Mutations in a nanobody against a Streptomyces YunG family protein

The target, a YunG family protein from Streptomyces: MIPWNLPDIDTGLRASWAADTCSPDDLARCSWQPSNPAWGHCDITALIVNDIFGGDLMVGEVHCGGEQQGFHWWNRLPSGVELDLTREQFQDGQTVTAARVVERPPGPLPRGWEEYLLLRERVIKNLGYLPGPAVRPSRDRRSTAGSDHHGPR

The starting nanobody, numbered sequentially along the chain: QVQLVESGGGLVQAGGSLRLSCAASGRTSSIYNMGWFRQAPGKEREFVAVVELRFGVTDYAHSVKGRFTISRDNAKNTVYLQMNSLKPEDTAVYYCAVSRSTLIRKNYDYWGQGTQVTVSS

Computed backbone of the complex, before any changes:
């Protein structure tokens, strides 16, 4: 059972999106702006919503004037409700097509993992509590160097 | 720095098939997208296909959907373009390109030298 509602998650994410949660390579090409805080965040936002609520990861193809411009990520909650908190980043004639479920890759992502971890930590702090308080980070061995390890590096 | 080496181009009859390969080397850990573009003489370079490397999702230009398939080999930092049912209008130089950005804009960061595909009628 998740105690947070959708407005709480939206508010928490908006308070958490920043330049330091964008990939460094994206920042080298474009500036993150407070007036479009969702820019550069759709993928890791969808992962965090998936962490909190479960459900499906959704992907679509972004086009403008027939030109492929990338992919867009969002969520379909276990209830069947689609949740797209970063749709606002798009401008003018951009469209998202070919919506489909995608399998979430296992383990750490090979790219954008640090930004995901930073955003996740910030969202949790801004929401003020964790889902399932009885299941504290005791299962997260890397945060404490693990009970199996006595000399962390 | 990322280096891209394309191979697999050549001459083929209309209706035939070719398989292009693009091997990436160097700083490949920051590559988000690998794709194919093509340029026919006197025309602008156009998008053909892309694969996003974290999730394996793909997209295709409308003109090649159903005929071309992009795939990847994660261990080798290599993408392939299987081109079936080739038509004379597919004749072009095919370029591999990579983007280090999560956003696929007009400007890919690194480009291969290109490989010629010629489809005879």
């Amino acid at each position: 059972m998740i105690p947070w509602n959708l407005p709480d998650i939206d508010t928490g994410l908006r308070a958490s999106w920043a330049a330091d949660t964008c990939s460094p390579d994206d920042l080298a090409r474009c500036s993150w702006q407070p007036s479009n805080p969702a820019w550069g965040h759709c993928d890791i936002t969808a992962l965090i919503v998936n962490d909190i609520f479960g459900g499906d990861l959704m992907v679509g193809e972004v086009h403008c004037g027939g030109e492929q411009q990338g992919f867009h990520w969002w969520n379909r909650l276990p209830s069947g409700v689609e949740l797209d908190l970063t749709r606002e980043q798009f401008q003018d004639g951009q469209t998202v097509t070919a919506a489909r479920v995608v399998e979430r890759p296992p383990g750490p992502l090979p790219r954008g993992w640090e930004e995901y971890l930073l955003l996740r930590e910030r969202v949790i702090k801004n929401l003020g509590y964790l889902p399932g308080p009885a299941v504290r980070p005791s299962r997260d061995r890397r945060s404490t160097a693990g009970s199996d390890h006595h000399g962390p590096r | 720095q990322v280096q891209l080496v394309e191979s697999g181009g050549g001459l083929v009859q209309a209706g035939g098939s070719l398989r292009l390969s693009c091997a990436a080397s160097g700083r490949t850990s920051s590559i988000y997208n690998m794709g194919w573009f093509r340029q026919a003489p006197g025309k602008e370079r156009e998008f053909v296909a892309v694969v996003e490397l974290r999730f394996g999702v793909t997209d295709y230009a409308h003109s090649v959907k159903g005929r071309f398939t992009i795939s990847r080999d994660n261990a080798k930092n290599t993408v392939y373009l299987q081109m079936n049912s080739l038509k004379p209008e597919d004749t072009a130089v095919y370029y591999c390109a990579v983007s280090r950005s999560t956003l696929i804009r007009k400007n890919y960061d690194y480009w291969g030298q290109g490989t010629q595909v010629t489809v005879s009628s």

All structures and binding effects here, however plausible, are computed and have not been measured.

Y32E replaces binder Tyr32 in CDR1, which lies against target Arg111 and hydrogen-bonds to the Gly112 backbone. In silico, affinity falls far below that of the parent, the best design so far. No reliable pose emerges, suggesting that a charge complementary to arginine cannot replace the ring.

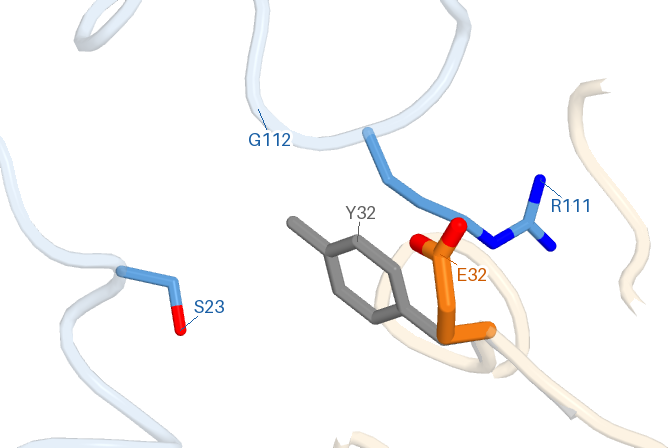
Y32E on the parent's pose near target Ser23, Arg111 and Gly112, with the old side chain gray, the new one orange and target residues blue. Dashes in these pictures mark polar contacts in a single prediction; some don't hold up in repeat predictions, and the text doesn't count them.

T102L changes binder Thr102 in CDR3, which hydrogen-bonds to target Asp26 through backbone and side chain. Against the parent, the variant loses heavily on predicted affinity. Its placement is uncertain; leucine may be too bulky and hydrophobic beside that carboxylate.

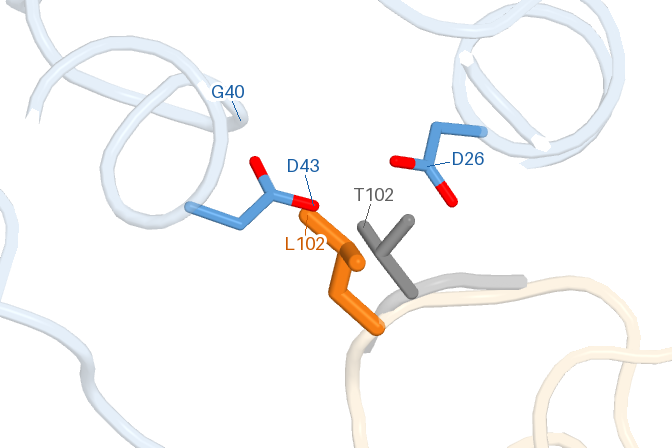
T102L on the parent's pose, with target Asp26, Gly40 and Asp43.

L53F alters binder Leu53 in CDR2, which rests on target Arg111. The computed outcome is a steep decline in binding. The model finds no dependable pose, perhaps because the space fits leucine but not a rigid ring.

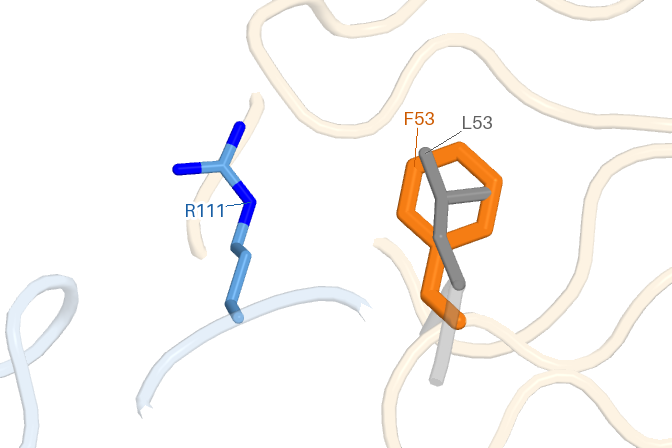
L53F beside target Arg111.

S29E changes binder Ser29 in CDR1, which only grazes target Pro110 and Arg111. Predicted binding comes out about equal to the parent's, and the parent stays. Glu29 hydrogen-bonds to target Arg111 through its backbone, so the added charge seems to contribute little.

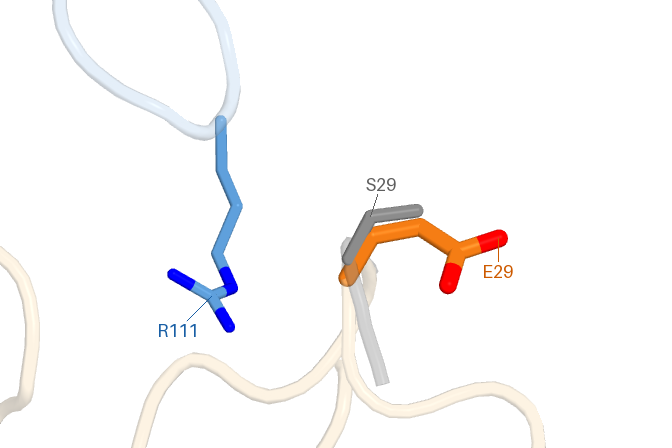
S29E beside target Arg111.

S101K replaces binder Ser101 in CDR3, which hydrogen-bonds to target Asp26 and touches Arg29. Predicted affinity is sharply reduced. No trustworthy pose results; a long, positive side chain may crowd this spot and repel target Arg29 despite the nearby aspartates.

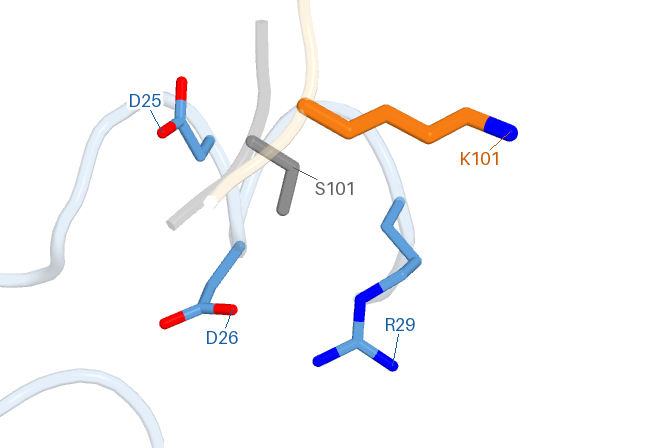
S101K with target Asp25, Asp26 and Arg29.

R105K changes binder Arg105 in CDR3, in slight contact with target Gln69. The complex is expected to form about as readily as the parent's, so the mutation is not kept. Lys105 makes a backbone-to-backbone hydrogen bond with target Gln69, which needs no particular basic side chain.

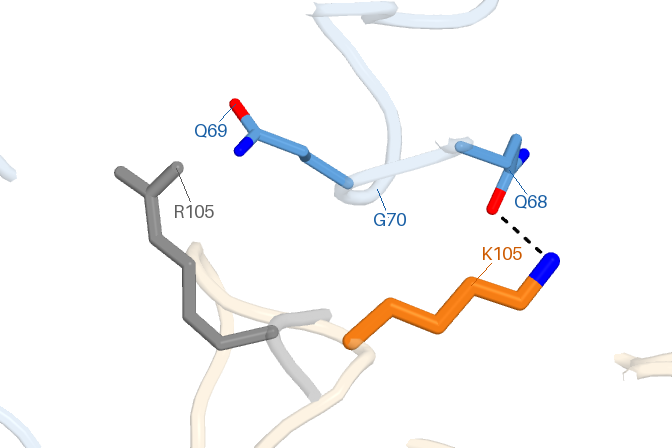
R105K with target Gln68, Gln69 and Gly70, the parent laid onto the variant's pose.

D59Q/I104V/R105P spans CDR2 and CDR3. Binder Asp59 contacts target Gln68 and Phe71 but sits near the like-charged Glu61. Binder Ile104 lies along target Gln69, Gly70 and Phe71, with a backbone hydrogen bond to Gln69, which binder Arg105 skims. In silico, affinity improves, and this variant becomes the parent. Gln59 keeps the contacts and the hydrogen bond to target Gln68 without the charge conflict. Val104 touches only lightly in this model, and Pro105 settles against target Gln69. Relieved repulsion and a stiffer loop are both plausible, but no single mutation can be credited.

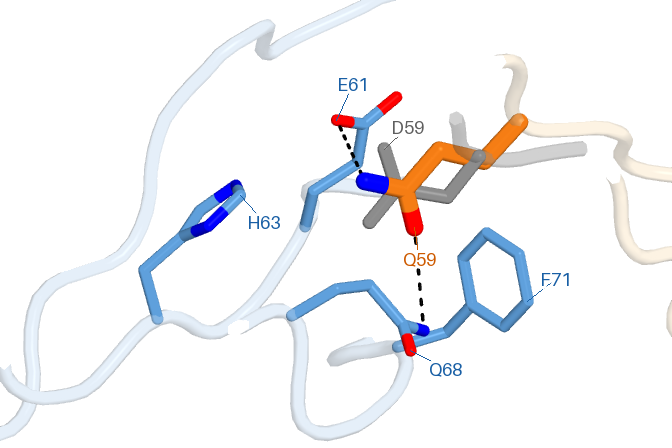
D59Q with target Glu61, His63, Gln68 and Phe71.

L103S changes binder Leu103 in CDR3, which leans on target Asp26 and Trp39. The variant wins on predicted affinity and is carried forward. Ser103 still touches target Trp39 and adds hydrogen bonds to Asp26 and Arg29, while binder Ser101 loses its bond to Asp26. A small hydroxyl probably suits this charged patch better than a hydrocarbon.

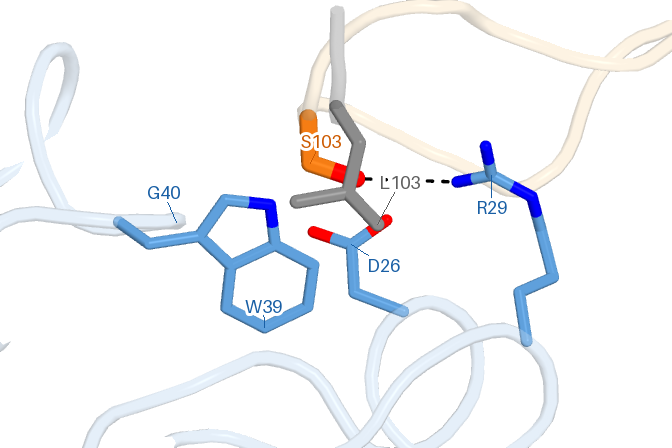
L103S with target Asp26, Arg29, Trp39 and Gly40.

S30D/N33R/K106P alters two CDR1 residues and one in CDR3. Binder Ser30 brushes target Asp25 and Arg111, and binder Asn33 brushes Phe71. Binder Lys106 lies on target Gln69 and Gly70, pairing backbones with Gln69. The computed outcome is a decline, and the parent stays. Asp30 approaches the like-charged target Asp25, Arg33 hardly reaches Gly70, and Pro106, lacking an amide hydrogen, loses the backbone bond. The repulsion and the lost bond may both contribute.

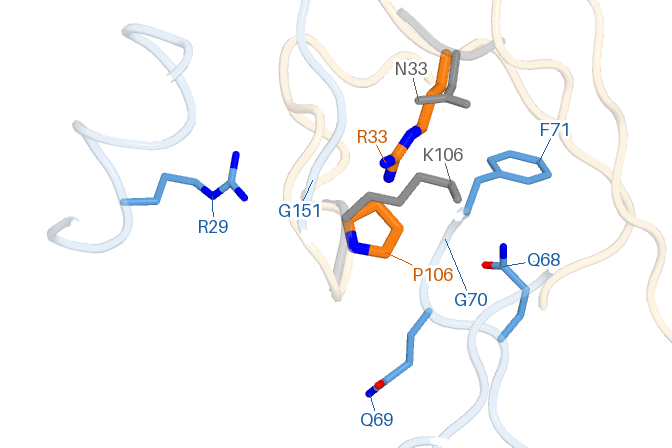
K106P and N33R with target Arg29, Gln68, Gln69, Gly70 and Phe71.

N107D changes binder Asn107 in CDR3, which rests against target Arg29. Modelled binding is about equal to the parent's, and Asn107 stays. Asp107 makes only faint contact with that arginine and no salt bridge, which may explain why the charge brings nothing.

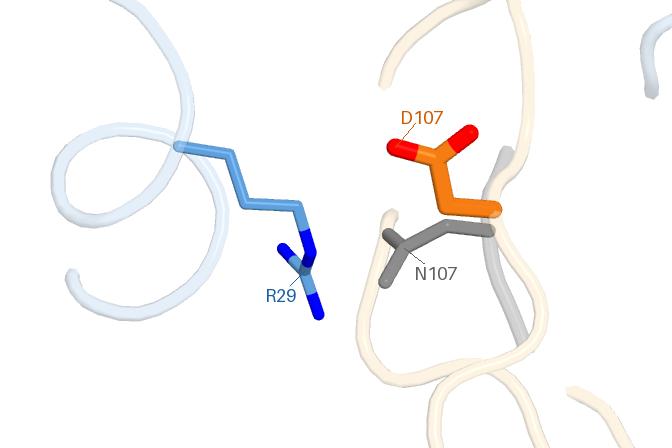
N107D beside target Arg29.

E52D shortens binder Glu52 in CDR2, which lies on target Phe71 and Trp73. Predicted affinity is essentially unchanged, and Glu52 is retained. Asp52 reaches both rings, so the extra methylene appears dispensable.

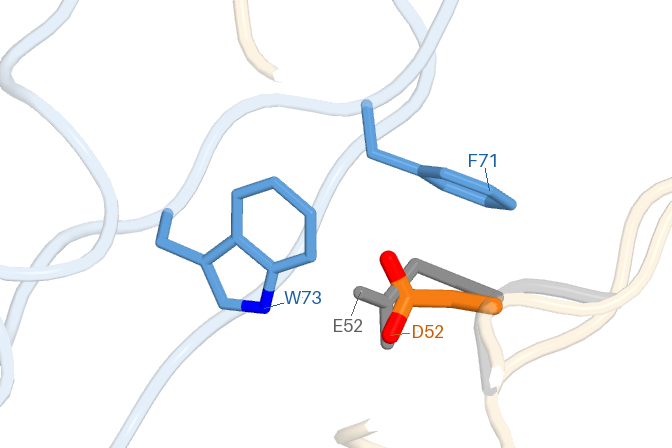
E52D with target Phe71 and Trp73.

E52F/S103G/V104T changes binder Glu52 on those same rings, binder Ser103 with its bonds to target Asp26 and Arg29, and binder Val104, which now nestles among target Val62, Gln69, Gly70 and Phe90. The complex is expected to form far less readily. With no credible pose, the cause is open: crowding at 52, a lost hydroxyl at 103 or added polarity at 104.

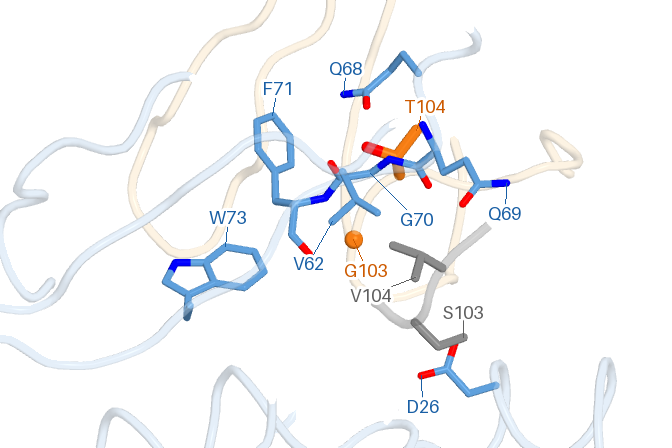
V104T and S103G on the parent's pose, with target Asp26, Val62, Gln69, Gly70 and Phe71.

T58Y replaces binder Thr58 in CDR2, whose backbone hydrogen-bonds to target Arg100. In silico, affinity is on par with the parent's, and the mutation is dropped. Tyr58 makes the same bond, suggesting that the main chain does the work here.

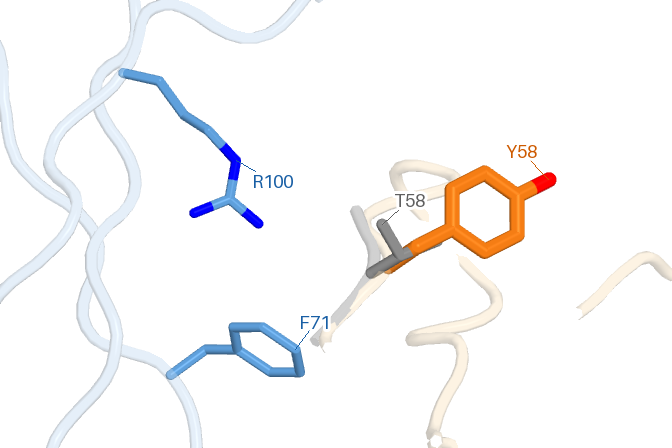
T58Y with target Phe71 and Arg100.

S101T adds a methyl group to binder Ser101, now only loosely touching target Asp26 and Arg29. The variant ties on predicted affinity, so Ser101 stays. Thr101 sits more closely against both. Given the lysine result, this position seems to prefer small, neutral side chains.

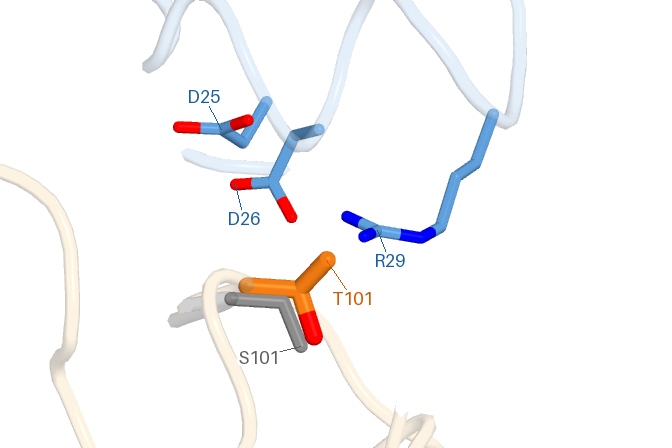
S101T with target Asp25, Asp26 and Arg29.

T58I/Q59V/P105L changes three binder residues. Thr58 has its backbone bond to target Arg100, Gln59 here hydrogen-bonds to target Glu61 and Gln68, and Pro105 touches target Gln69 with a backbone bond to Arg29. The computed outcome is a large decline. Ile58 keeps its bond, Val59 loses both of glutamine's, and Leu105 trades the target Arg29 bond for contact with Gln68 and a backbone bond to Gln69. Binder Ser101 regains its bond to target Asp26, but binder Ser103 loses its backbone bond there and its Trp39 contact, and binder Val57 leaves target Val102. Lost polar contacts and a disturbed CDR3 are possible causes.

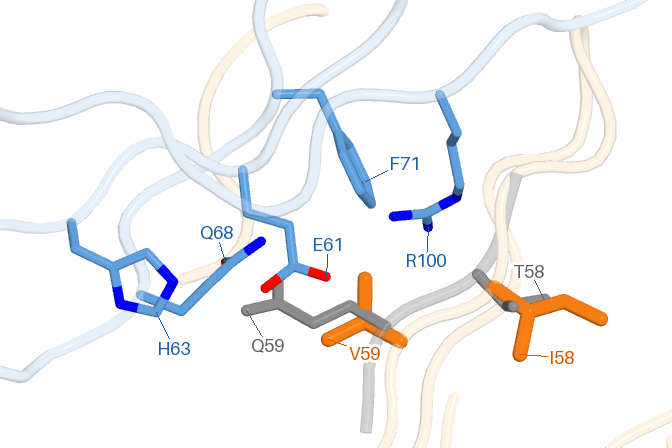
Q59V and T58I with target Glu61, His63, Gln68, Phe71 and Arg100.

Y32F removes the hydroxyl from binder Tyr32, which lies on target Arg111 and hydrogen-bonds to the Gly112 backbone. Predicted binding comes out stronger, and this variant becomes the parent. Phe32 fits against target Ser23, Arg111 and Gly112. Elsewhere on the binder, Ser101 recovers its bond to target Asp26, Thr102 loses one to Asp26 but meets Ser23, and Asp109 nears the like-charged target Asp25. Taken with Y32E, this suggests that the ring matters and may seat better without its hydroxyl.

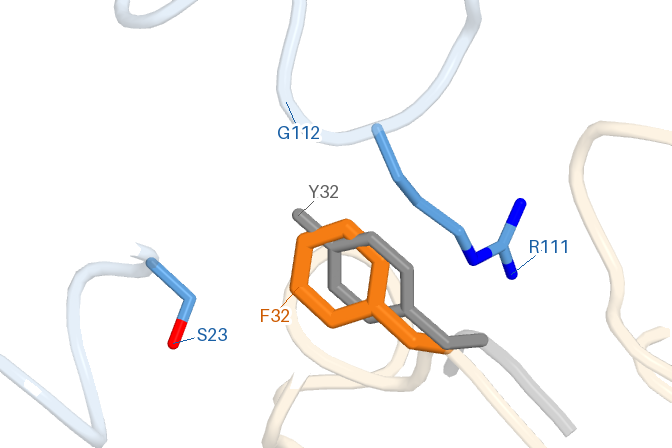
Y32F with target Ser23, Arg111 and Gly112.

I31E/V104H/P105L alters binder Ile31 in CDR1, whose backbone bonds to target Arg111, binder Val104 among target Val62, Gln69, Gly70 and Phe90, and binder Pro105 on Gln69. Predicted affinity is greatly reduced, and the parent stays. Glu31 keeps the backbone bond, but His104 moves to target Gln68, bonding to its backbone, and Leu105 finds no stable contact. The pose shifts: binder Phe32 loses its contacts, binder Leu53 and Arg54 meet target Pro110, and binder Arg100 approaches the like-charged target Arg111. Histidine may not fit valine's niche, although its effect is not isolated.

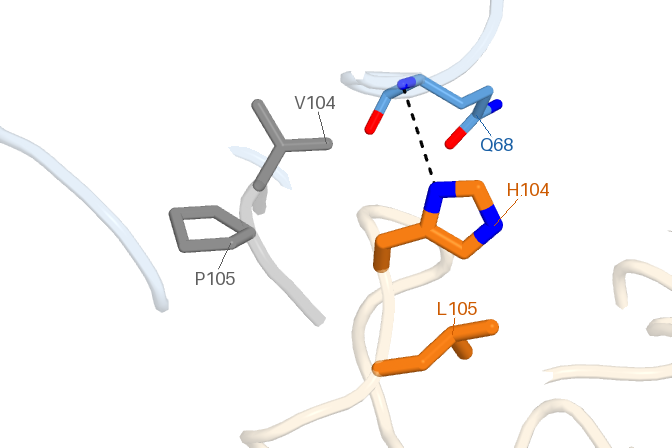
V104H and P105L with target Gln68, the parent laid onto the variant's pose.

The best design overall carries Y32F/D59Q/L103S/I104V/R105P. It is predicted to bind far better than the start, with a confidently modelled interface.

Its sequence: QVQLVESGGGLVQAGGSLRLSCAASGRTSSIFNMGWFRQAPGKEREFVAVVELRFGVTQYAHSVKGRFTISRDNAKNTVYLQMNSLKPEDTAVYYCAVSRSTSVPKNYDYWGQGTQVTVSS

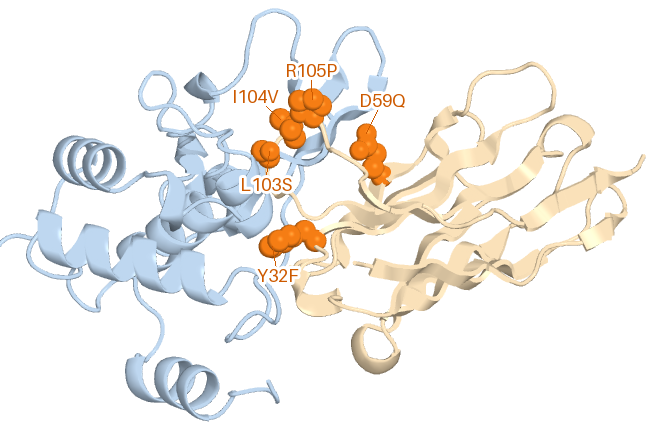
The final complex, with the target pale blue, the binder pale orange and the mutated side chains as orange spheres.

The predictions favor a binder that covers three regions of this target. Around target Arg111, they favor phenylalanine at binder position 32, leucine at 53 and backbone hydrogen bonds from 28 and 31. On the face around target Phe71 and Trp73, the models rely on binder Val50, Phe55 and Val57, accept either acid at 52, and place neutral, polar glutamine at 59 beside target Glu61. Nearby, binder Val104, Pro105 and the Lys106 backbone hold the stretch around target Gln69. The glutamine, valine and proline are supported only as a set.

At target Asp26, the predictions favor small hydroxyl-bearing residues at binder positions 101 to 103. Salt bridges join binder Arg54 to target Asp43, binder Arg100 to target Asp25, and binder Asp109 to target Arg29, though their importance is untested. The models disfavor glutamate at binder position 32, phenylalanine at 53, lysine at 101 and leucine at 102. Less certainly, since these come from combined mutations, they argue against new acids near target Asp25, proline at binder 106, leucine at 105 and polar replacements for Val104.